Substitutions in an antibody against a Treponema PIN domain protein

The surface this antibody covered was largely helical, with a hydrophobic patch alongside arginine and lysine side chains. It belonged to our target, a PIN domain-containing protein from Treponema. Every structure and every effect on binding described here was computed, not measured in a laboratory.

The target sequence: MNGNILDTNIIIHILKGDSIVAGEAKKAGLIYIPVIVLGELMFGAEKSNLKQSNKEKYLRFCLSYPLLDVTRDVAQKYGKLKNILQTNGDILPENDIWISAIAITNEMTIITKDKHFERIPDLRIIKL

The starting antibody Fv: VH: EVQLVESGGGLVQPGGSLRLSCAASGFKISDYPMDWVRQAPGKGLEWVADVVGLNSLIIYNQRFKGRFTLSVDRSKNTLYLQMNSLRAEDTAVYYCARFMYIFLEEDYWGQGTLVTVSS VL: DIQMTQSPSSLSASVGDRVTITCKASQDIGGLLAWYQQKPGKAPKLLIYSASILQTGVPSRFSGSGSGTDFTLTISSLQPEDFATYYCQQFYEPPFTFGQGTKVEIK

Predicted complex (target, then binder):
Amino acid sequence: MNGNILDTNIIIHILKGDSIVAGEAKKAGLIYIPVIVLGELMFGAEKSNLKQSNKEKYLRFCLSYPLLDVTRDVAQKYGKLKNILQTNGDILPENDIWISAIAITNEMTIITKDKHFERIPDLRIIKL
Amino acid sequence: EVQLVESGGGLVQPGGSLRLSCAASGFKISDYPMDWVRQAPGKGLEWVADVVGLNSLIIYNQRFKGRFTLSVDRSKNTLYLQMNSLRAEDTAVYYCARFMYIFLEEDYWGQGTLVTVSS
Amino acid sequence: DIQMTQSPSSLSASVGDRVTITCKASQDIGGLLAWYQQKPGKAPKLLIYSASILQTGVPSRFSGSGSGTDFTLTISSLQPEDFATYYCQQFYEPPFTFGQGTKVEIK
């Protein structure tokens, strides 16, 4: 399976015109957007001085690609993953655990700049 | 093969209305951003509006002050532009287009349909 | 709205010349810029996206550069089929505005 998930910071870099990040994402193959990532972008837009403009920009980008939902299978993976991380004493943001659960359930690679994802077992990562 | 065919242009008086159609073949229009772009005679290109996700998100150039309405009919695989309260400055060739700006390597344009707004 | 200003508005050149067209954005748009070619009576055709990435099937004599506010389209050795009008367009935020165009004519 050659699907790739963009995390929130990667999308922000792409939308600011970072050609290196955009080129690496394009080389990786098919792009998918987790619904959790869309949520983080919507929160970022709500905090900004240009709320409507940023919402439109982020929605237009995200709706151009398949959205990956939180399903029953994703929720089961999340529970298992969170228990493993807690047992190992690894502290990660909740949204990163959900995004990772979506990625693992769908057998996809996460494209990210965030080293937090390296602590998650069985997760495929392209770190930029 | 991907094709986009515009229709519905013609002569209309100021204050009138027209509905432009863009019939698509070779792909499902619900799967791609779809745009209207216009060009006044002898002038440059002007972005009008787009839709993403089968009417999930429609964004308009605010210059048209709500006079234009964009919609998609999935069953006919057709994009529409409803133009109301037309003015002389709306005289242009209207193109429909499929393009994604960041990762899509190909753009597709129709050949355009001429709208003339004149007494 | 983001204003896109092209320079020059027109130019005359001979086959084989190097042609440079510039596009300036009224604010930082990163690299979110495309270049189009339009011949009379035809729809525009994408040449360059993301400021510098050549569209499939476009000859290698075309290149794009720039980031932020200043962008350049270069034709390294002008060919007879390159006489056309060229437009830039920003994709940073709606409305996705075009430059006013640059007409390249035979000298």
């Amino acid at each position: 399976m050659n699907g790739n998930i963009l995390d929130t910071n990667i999308i922000i870099h792409i939308l600011k015109g970072d050609s290196i990040v955009a080129g690496e994402a394009k080389k990786a193959g098919l792009i998918y957007i987790p619904v959790i990532v869309l949520g983080e972008l919507m929160f970022g837009a709500e905090k900004s001085n240009l709320k409507q403009s940023n919402k439109e920009k982020y929605l237009r980008f995200c709706l151009s690609y398949p959205l990956l939902d939180v399903t029953r299978d994703v929720a089961q993976k999340y529970g298992k993953l969170k228990n493993i991380l807690q047992t190992n004493g690894d502290i990660l943001p909740e949204n990163d655990i959900w995004i990772s659960a979506i990625a693992i359930t769908n057998e996809m690679t996460i494209i990210t700049k965030d080293k937090h994802f390296e602590r998650i077992p069985d997760l495929r990562i392209i770190k930029l | 093969e991907v094709q986009l065919v515009e229709s519905g242009g013609g002569l209309v008086q100021p204050g009138g209305s027209l509905r432009l159609s863009c019939a698509a073949s070779g792909f499902k229009i619900s799967d791609y951003p779809m745009d209207w772009v216009r060009q006044a005679p002898g002038k440059g290109l002007e972005w009008v509006a787009d839709v993403v996700g089968l009417n999930s998100l429609i964004i308009y150039n605010q210059r048209f002050k709500g006079r234009f309405t964009l919609s998609v009919d999935r069953s006919k695989n057709t994009l529409y532009l409803q133009m109301n309260s037309l003015r002389a400055e709306d005289t242009a060739v209207y193109y429909c287009a499929r393009f994604m700006y960041i990762f899509l390597e190909e753009d597709y344009w129709g050949q355009g349909t001429l709208v003339t707004v004149s007494s | 709205d983001i204003q896109m200003t092209q320079s020059p508005s027109s130019l005359s050149a001979s086959v084989g010349d190097r042609v440079t067209i510039t596009c300036k954005a009224s604010q930082d748009i990163g690299g979110l810029l495309a270049w189009y070619q339009q011949k009379p009576g035809k729809a525009p055709k994408l040449l360059i996206y993301s400021a510098s990435i050549l569209q499939t099937g476009v000859p290698s004599r075309f290149s794009g550069s720039g980031s932020g506010t200043d962008f350049t389209l270069t034709i390294s050795s002008l060919q007879p089929e390159d006489f056309a009008t060229y437009y830039c367009q920003q994709f940073y935020e709606p409305p996705f505005t075009f430059g006013q165009g640059t007409k390249v004519e035979i000298k």

Numbering ran sequentially along each chain. At the outset, heavy-chain Asp50 formed a salt bridge with target Arg60, while heavy-chain Ile102 and Phe103 lay against target Ile14 and Phe61. Each design was built on, and compared with, the best one so far, which I will call the reference.

Design 1. With heavy-chain isoleucine 102 to leucine, light-chain leucine 32 to valine and light-chain proline 94 to phenylalanine introduced, predicted affinity rose. Heavy-chain Leu102 still met target Ile14 and Phe61, and light-chain position 32 traded target Leu15 and Gly17 for Lys16. Where the proline had lacked a stable partner, light-chain Phe94 reached target Glu56 and Arg60. That added packing may have helped outweigh a lost salt bridge between heavy-chain Glu105 and target Lys26, although no substitution was tested alone. This became the reference.

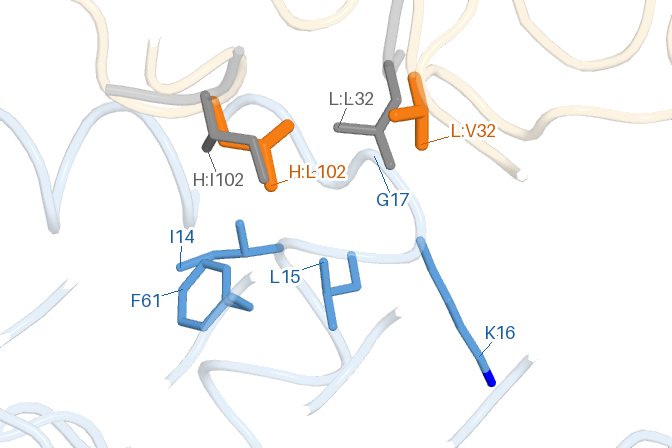
Heavy-chain isoleucine 102 to leucine and light-chain leucine 32 to valine, with old side chains gray, new ones orange, and target residues, including Ile14, Lys16 and Phe61, blue. In every panel, a dashed line is a polar contact in that particular model; the description keeps to bonds found in a majority of the models.

Design 2. The binder with heavy-chain tyrosine 101 to alanine, light-chain tyrosine 49 to aspartate and light-chain tyrosine 92 to phenylalanine was a stronger predicted hit than the reference. The first two substitutions gave up contacts with target Arg60 and Lys26, respectively, while the third preserved a backbone hydrogen bond to target Lys57. Elsewhere, heavy-chain Leu104 settled against target Ala22 and Lys26, and light-chain Gly31 gained a backbone hydrogen bond with target Lys16. Perhaps removing bulk let the loops sit more comfortably. All three were carried forward.

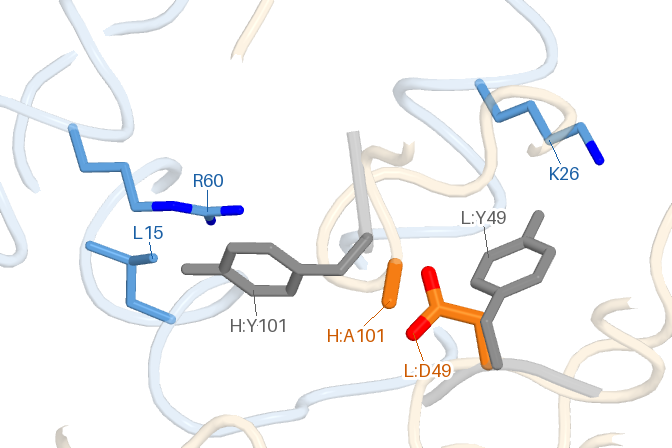
Heavy-chain tyrosine 101 to alanine and light-chain tyrosine 49 to aspartate, with target Leu15, Lys26 and Arg60.

Design 3. For the heavy-chain substitutions aspartate 50 to lysine, leucine 57 to histidine and isoleucine 59 to tyrosine, the computed binding outcome was a large loss. The original residues had supplied the salt bridge to target Arg60 and packing across Glu56, Leu59 and Arg60. The new antibody could not be placed reliably, so its contacts were unknown. A positive lysine facing a positive arginine was a plausible culprit. The reference stood.

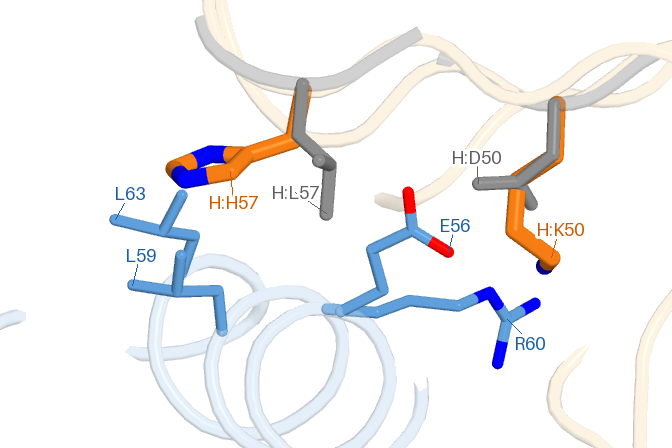
Heavy-chain leucine 57 to histidine and aspartate 50 to lysine, laid onto the earlier pose beside target Glu56, Leu59, Arg60 and Leu63.

Design 4. Set against the reference, heavy-chain serine 56 to glycine, heavy-chain phenylalanine 103 to tryptophan and light-chain isoleucine 53 to proline gave far worse predicted binding. Heavy-chain Phe103 had nestled among target Leu6, Ile14, Ala25, Ile31, Phe61 and Tyr65. Tryptophan reached only Ile14 and Ala22, suggesting that the larger ring fitted poorly. The proline lost target Ala22 and merely brushed Ser19, and the glycine dropped a faint contact with target Leu63. None was kept.

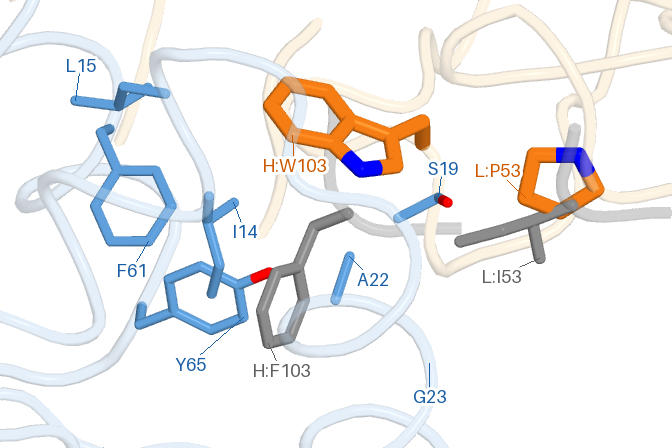
Heavy-chain phenylalanine 103 to tryptophan and light-chain isoleucine 53 to proline, with target residues including Ile14, Ser19, Ala22 and Phe61.

Design 5. With heavy-chain proline 33 to isoleucine, heavy-chain leucine 104 to glutamine and light-chain glutamate 93 to aspartate in place, modelled affinity increased. Heavy-chain Ile33 retained the proline's contacts with target Arg60 and Ser64. Heavy-chain Gln104 left target Ala22 and Lys26 to hydrogen-bond with Tyr65, and light-chain Asp93 bonded to target Ser53, which the glutamate had no longer held. Pairing polar side chains with these hydroxyl-bearing residues may have contributed. This design became the reference.

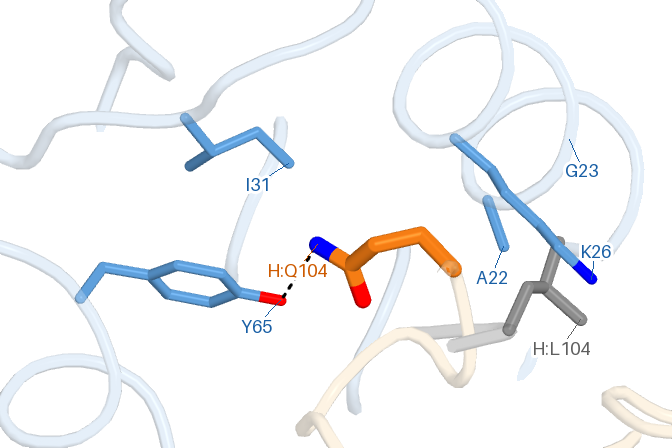
Heavy-chain leucine 104 to glutamine, with target residues including Ala22, Lys26 and Tyr65.

Design 6. The antibody carrying heavy-chain glycine 53 to proline, light-chain glycine 30 to tyrosine and light-chain glycine 31 to leucine was predicted to be a comparable hit to the reference. The tyrosine leaned on target Lys16, and the leucine covered target Gly17 as its backbone hydrogen bond switched from Gly17 to Lys16. The proline found no lasting partner. Meanwhile, heavy-chain Leu102 lost target Phe61, and heavy-chain Gln104 lost its bond to target Tyr65. Gains and losses apparently cancelled, and the reference was unchanged.

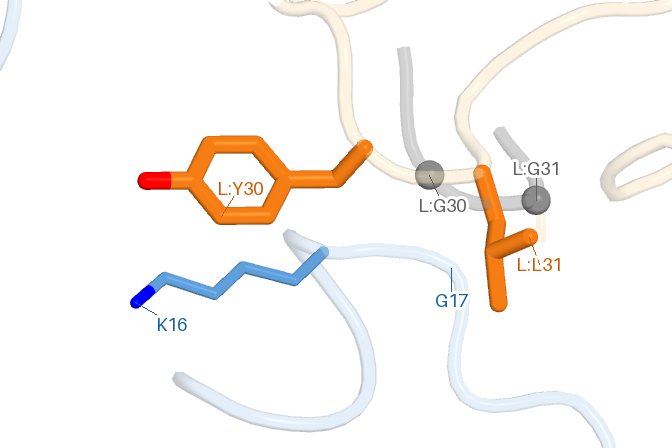
Light-chain glycine 31 to leucine and glycine 30 to tyrosine, beside target Lys16 and Gly17.

Design 7. The outcome for heavy-chain valine 52 to glutamine, isoleucine 59 to aspartate and leucine 102 to glutamine was a steep loss in predicted binding. The valine and isoleucine had flanked target Arg60, and the leucine had occupied the patch formed by target Ile14, Ala22, Ala25 and Phe61. No trustworthy arrangement of the complex emerged. Burying polar groups without partners is costly, which could explain the result. All three were discarded.

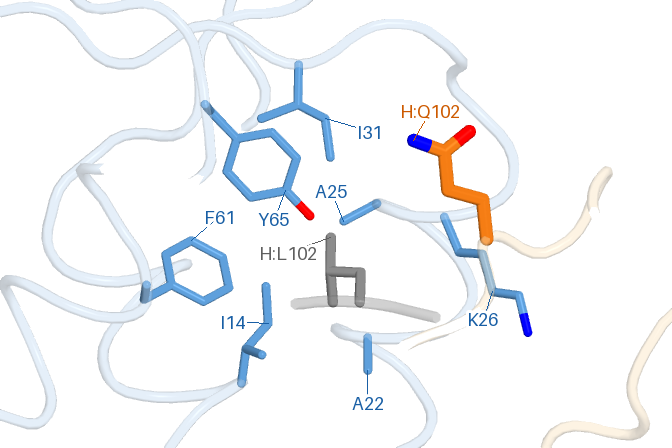
Heavy-chain leucine 102 to glutamine, laid onto the earlier pose among target residues including Ile14, Ala22, Ala25 and Phe61.

Design 8. Relative to the reference, heavy-chain leucine 57 to lysine with light-chain isoleucine 53 to tyrosine and leucine 54 to phenylalanine came out far worse in computed binding. The antibody shifted on the target. Light-chain Phe54 reached target Ile14, Ala25 and Lys26, but light-chain Tyr53 held only target Ser19. Heavy-chain Lys57 abandoned target Leu59 and Arg60, and heavy-chain Val52 lost target Arg60 and Ser64. The new contacts seemingly could not repay that disruption, so the reference remained.

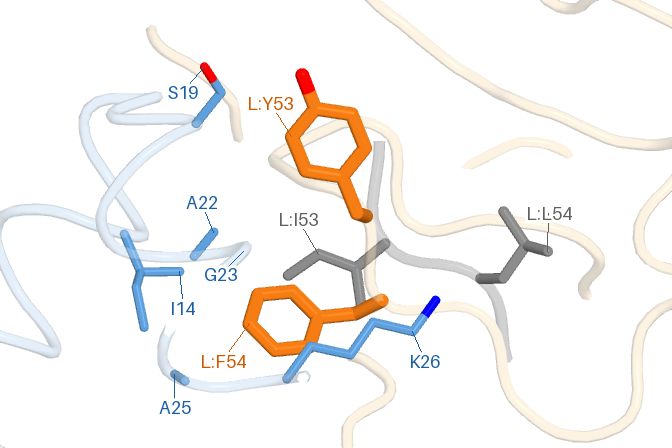
Light-chain isoleucine 53 to tyrosine and leucine 54 to phenylalanine, with the old binder laid onto the new pose near target Ile14, Ser19, Ala25 and Lys26.

Design 9. With heavy-chain aspartate 50 to tyrosine, light-chain leucine 54 to serine and light-chain phenylalanine 96 to tyrosine introduced, expected affinity fell sharply. Both the aspartate and the phenylalanine had engaged target Arg60, whereas the leucine had only grazed target Lys26. As in design 3, replacing heavy-chain Asp50 coincided with an unreliable complex. That pointed toward its salt bridge, though neither design isolated it. Nothing was carried forward.

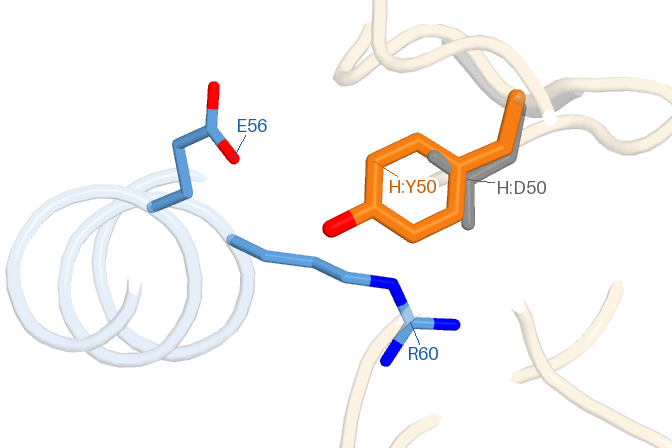
Heavy-chain aspartate 50 to tyrosine, laid onto the earlier pose beside target Glu56 and Arg60.

Design 10. The binder with heavy-chain methionine 100 to aspartate, light-chain glycine 30 to tyrosine and light-chain phenylalanine 91 to asparagine was modelled as a stronger hit. Heavy-chain position 100 exchanged packing against target Tyr65 for a salt bridge with Lys26. Light-chain Tyr30 rested against target Lys16, while light-chain position 91 had no persistent contact before or after. Heavy-chain Asp50 and Phe99 also gained packing against target Arg60. The same tyrosine had appeared in design 6 without a net gain, making the charge pair an attractive but unproven explanation. This became the reference.

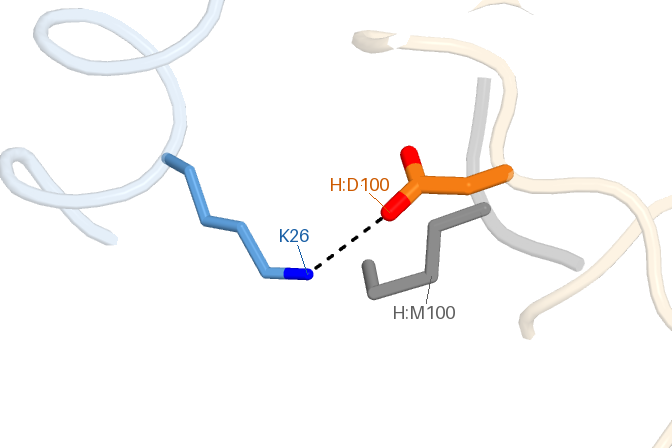
Heavy-chain methionine 100 to aspartate beside target Lys26, with the old binder laid onto the new pose.

Design 11. For heavy-chain valine 52 to phenylalanine with light-chain tyrosine 30 to aspartate and valine 32 to alanine, the predicted binding outcome was a large loss. Both light-chain positions surrendered their packing against target Lys16, despite the aspartate's complementary charge. Heavy-chain Phe52 kept target Arg60 but swapped Ser64 for Leu63, and heavy-chain Ile33, Leu57 and Ile59 each lost contact area, possibly through crowding by the ring. The reference was retained.

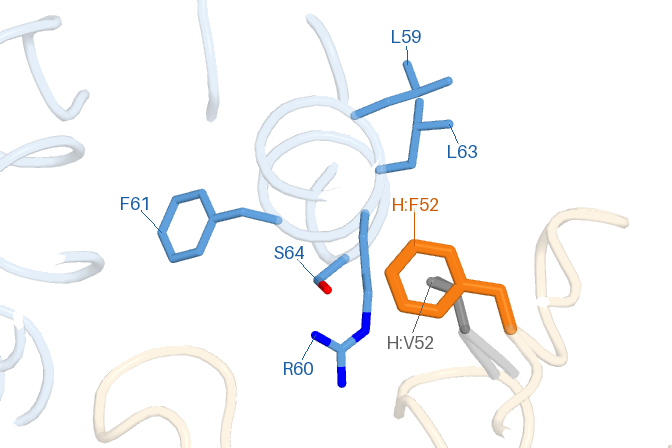
Heavy-chain valine 52 to phenylalanine, with target residues including Arg60, Leu63 and Ser64.

Design 12. Compared with the reference, heavy-chain glutamine 104 to glutamate with light-chain isoleucine 53 to glutamate and phenylalanine 94 to glutamine gave much worse modelled binding. Heavy-chain Gln104 had touched target Leu15, light-chain Ile53 had met target Ser19, and light-chain Phe94 had spanned target Glu56, Lys57 and Arg60. The new placement was too uncertain to read. Charges beside uncharged partners and the missing aromatic ring could each have hurt. These substitutions were dropped.

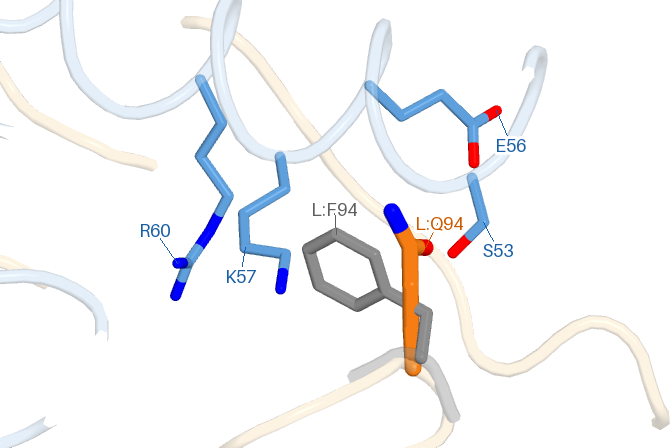
Light-chain phenylalanine 94 to glutamine, laid onto the earlier pose near target Ser53, Glu56, Lys57 and Arg60.

Design 13. Once heavy-chain phenylalanine 99 to leucine, heavy-chain leucine 102 to isoleucine and light-chain tyrosine 30 to alanine were introduced, predicted affinity dropped steeply. Heavy-chain Leu99 only skimmed target Arg60, where the ring had packed. Heavy-chain Ile102 kept target Phe61 but exchanged Ala25, Lys26 and Ile31 for Ala22 and Tyr65, and light-chain Ala30 still met target Lys16. All three replacements were hydrophobic, so size and shape probably mattered too. The reference stayed.

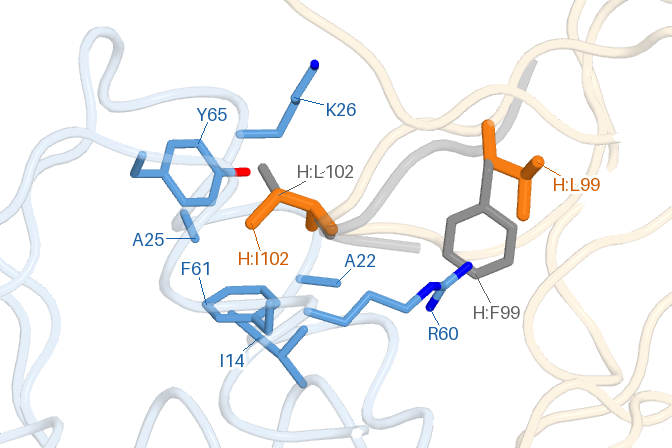
Heavy-chain leucine 102 to isoleucine and phenylalanine 99 to leucine, with target residues including Ala22, Arg60, Phe61 and Tyr65.

Design 14. The antibody with light-chain tyrosine 30 to aspartate, serine 50 to glycine and phenylalanine 96 to tyrosine was a weaker predicted hit. Light-chain Tyr96 added a hydrogen bond to target Arg60, the aspartate still lay against target Lys16, and the glycine, like the serine, made only glancing contact. However, heavy-chain Leu102 lost target Ile31, and light-chain Phe94 lost target Lys57. These mixed changes did not clearly explain the decline. The design was set aside.

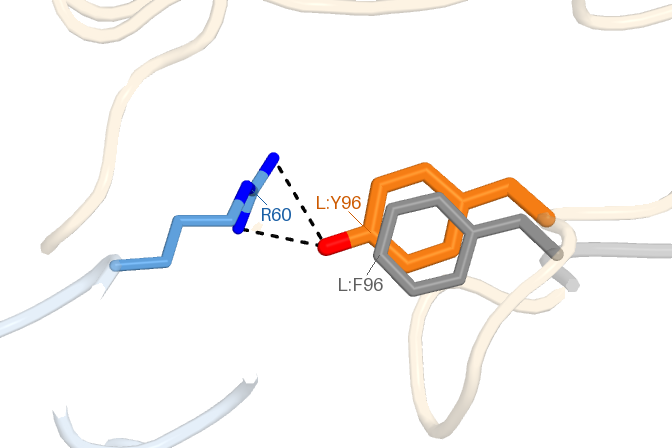
Light-chain phenylalanine 96 to tyrosine beside target Arg60.

The best overall was design 10, which also inherited the substitutions of designs 1, 2 and 5. It was predicted to bind far better than the starting antibody, with a confidently modelled interface.

Its sequence: VH: EVQLVESGGGLVQPGGSLRLSCAASGFKISDYIMDWVRQAPGKGLEWVADVVGLNSLIIYNQRFKGRFTLSVDRSKNTLYLQMNSLRAEDTAVYYCARFDALFQEEDYWGQGTLVTVSS VL: DIQMTQSPSSLSASVGDRVTITCKASQDIYGVLAWYQQKPGKAPKLLIDSASILQTGVPSRFSGSGSGTDFTLTISSLQPEDFATYYCQQNFDFPFTFGQGTKVEIK

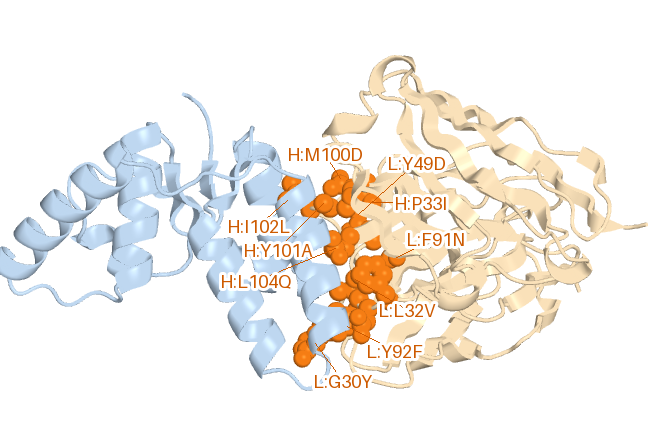
The whole final complex, with the target pale blue, the binder pale orange, and side chains that differ from the start as orange spheres.

So what did this target want? Because substitutions came in groups, the preferences at single positions remained inferences. Above all, the predictions favored pairing target Arg60 with heavy-chain Asp50 and enclosing it with aliphatic side chains at heavy-chain positions 33, 52, 57 and 59, plus phenylalanines at heavy-chain 99 and light-chain 94 and 96. Across the patch from target Ala22 to Phe61, they favored heavy-chain Ala101, Leu102 and Phe103, followed by a neutral Gln104. At the edges, they favored heavy-chain Asp100 opposite target Lys26, light-chain Asp93 at target Ser53, light-chain Ile53 at target Ser19, and light-chain Tyr30 and Val32 along target Lys16. They disfavored designs that put positive charge near the arginine, made the central hydrophobic contacts polar, or enlarged the side chains at heavy-chain positions 52 and 103.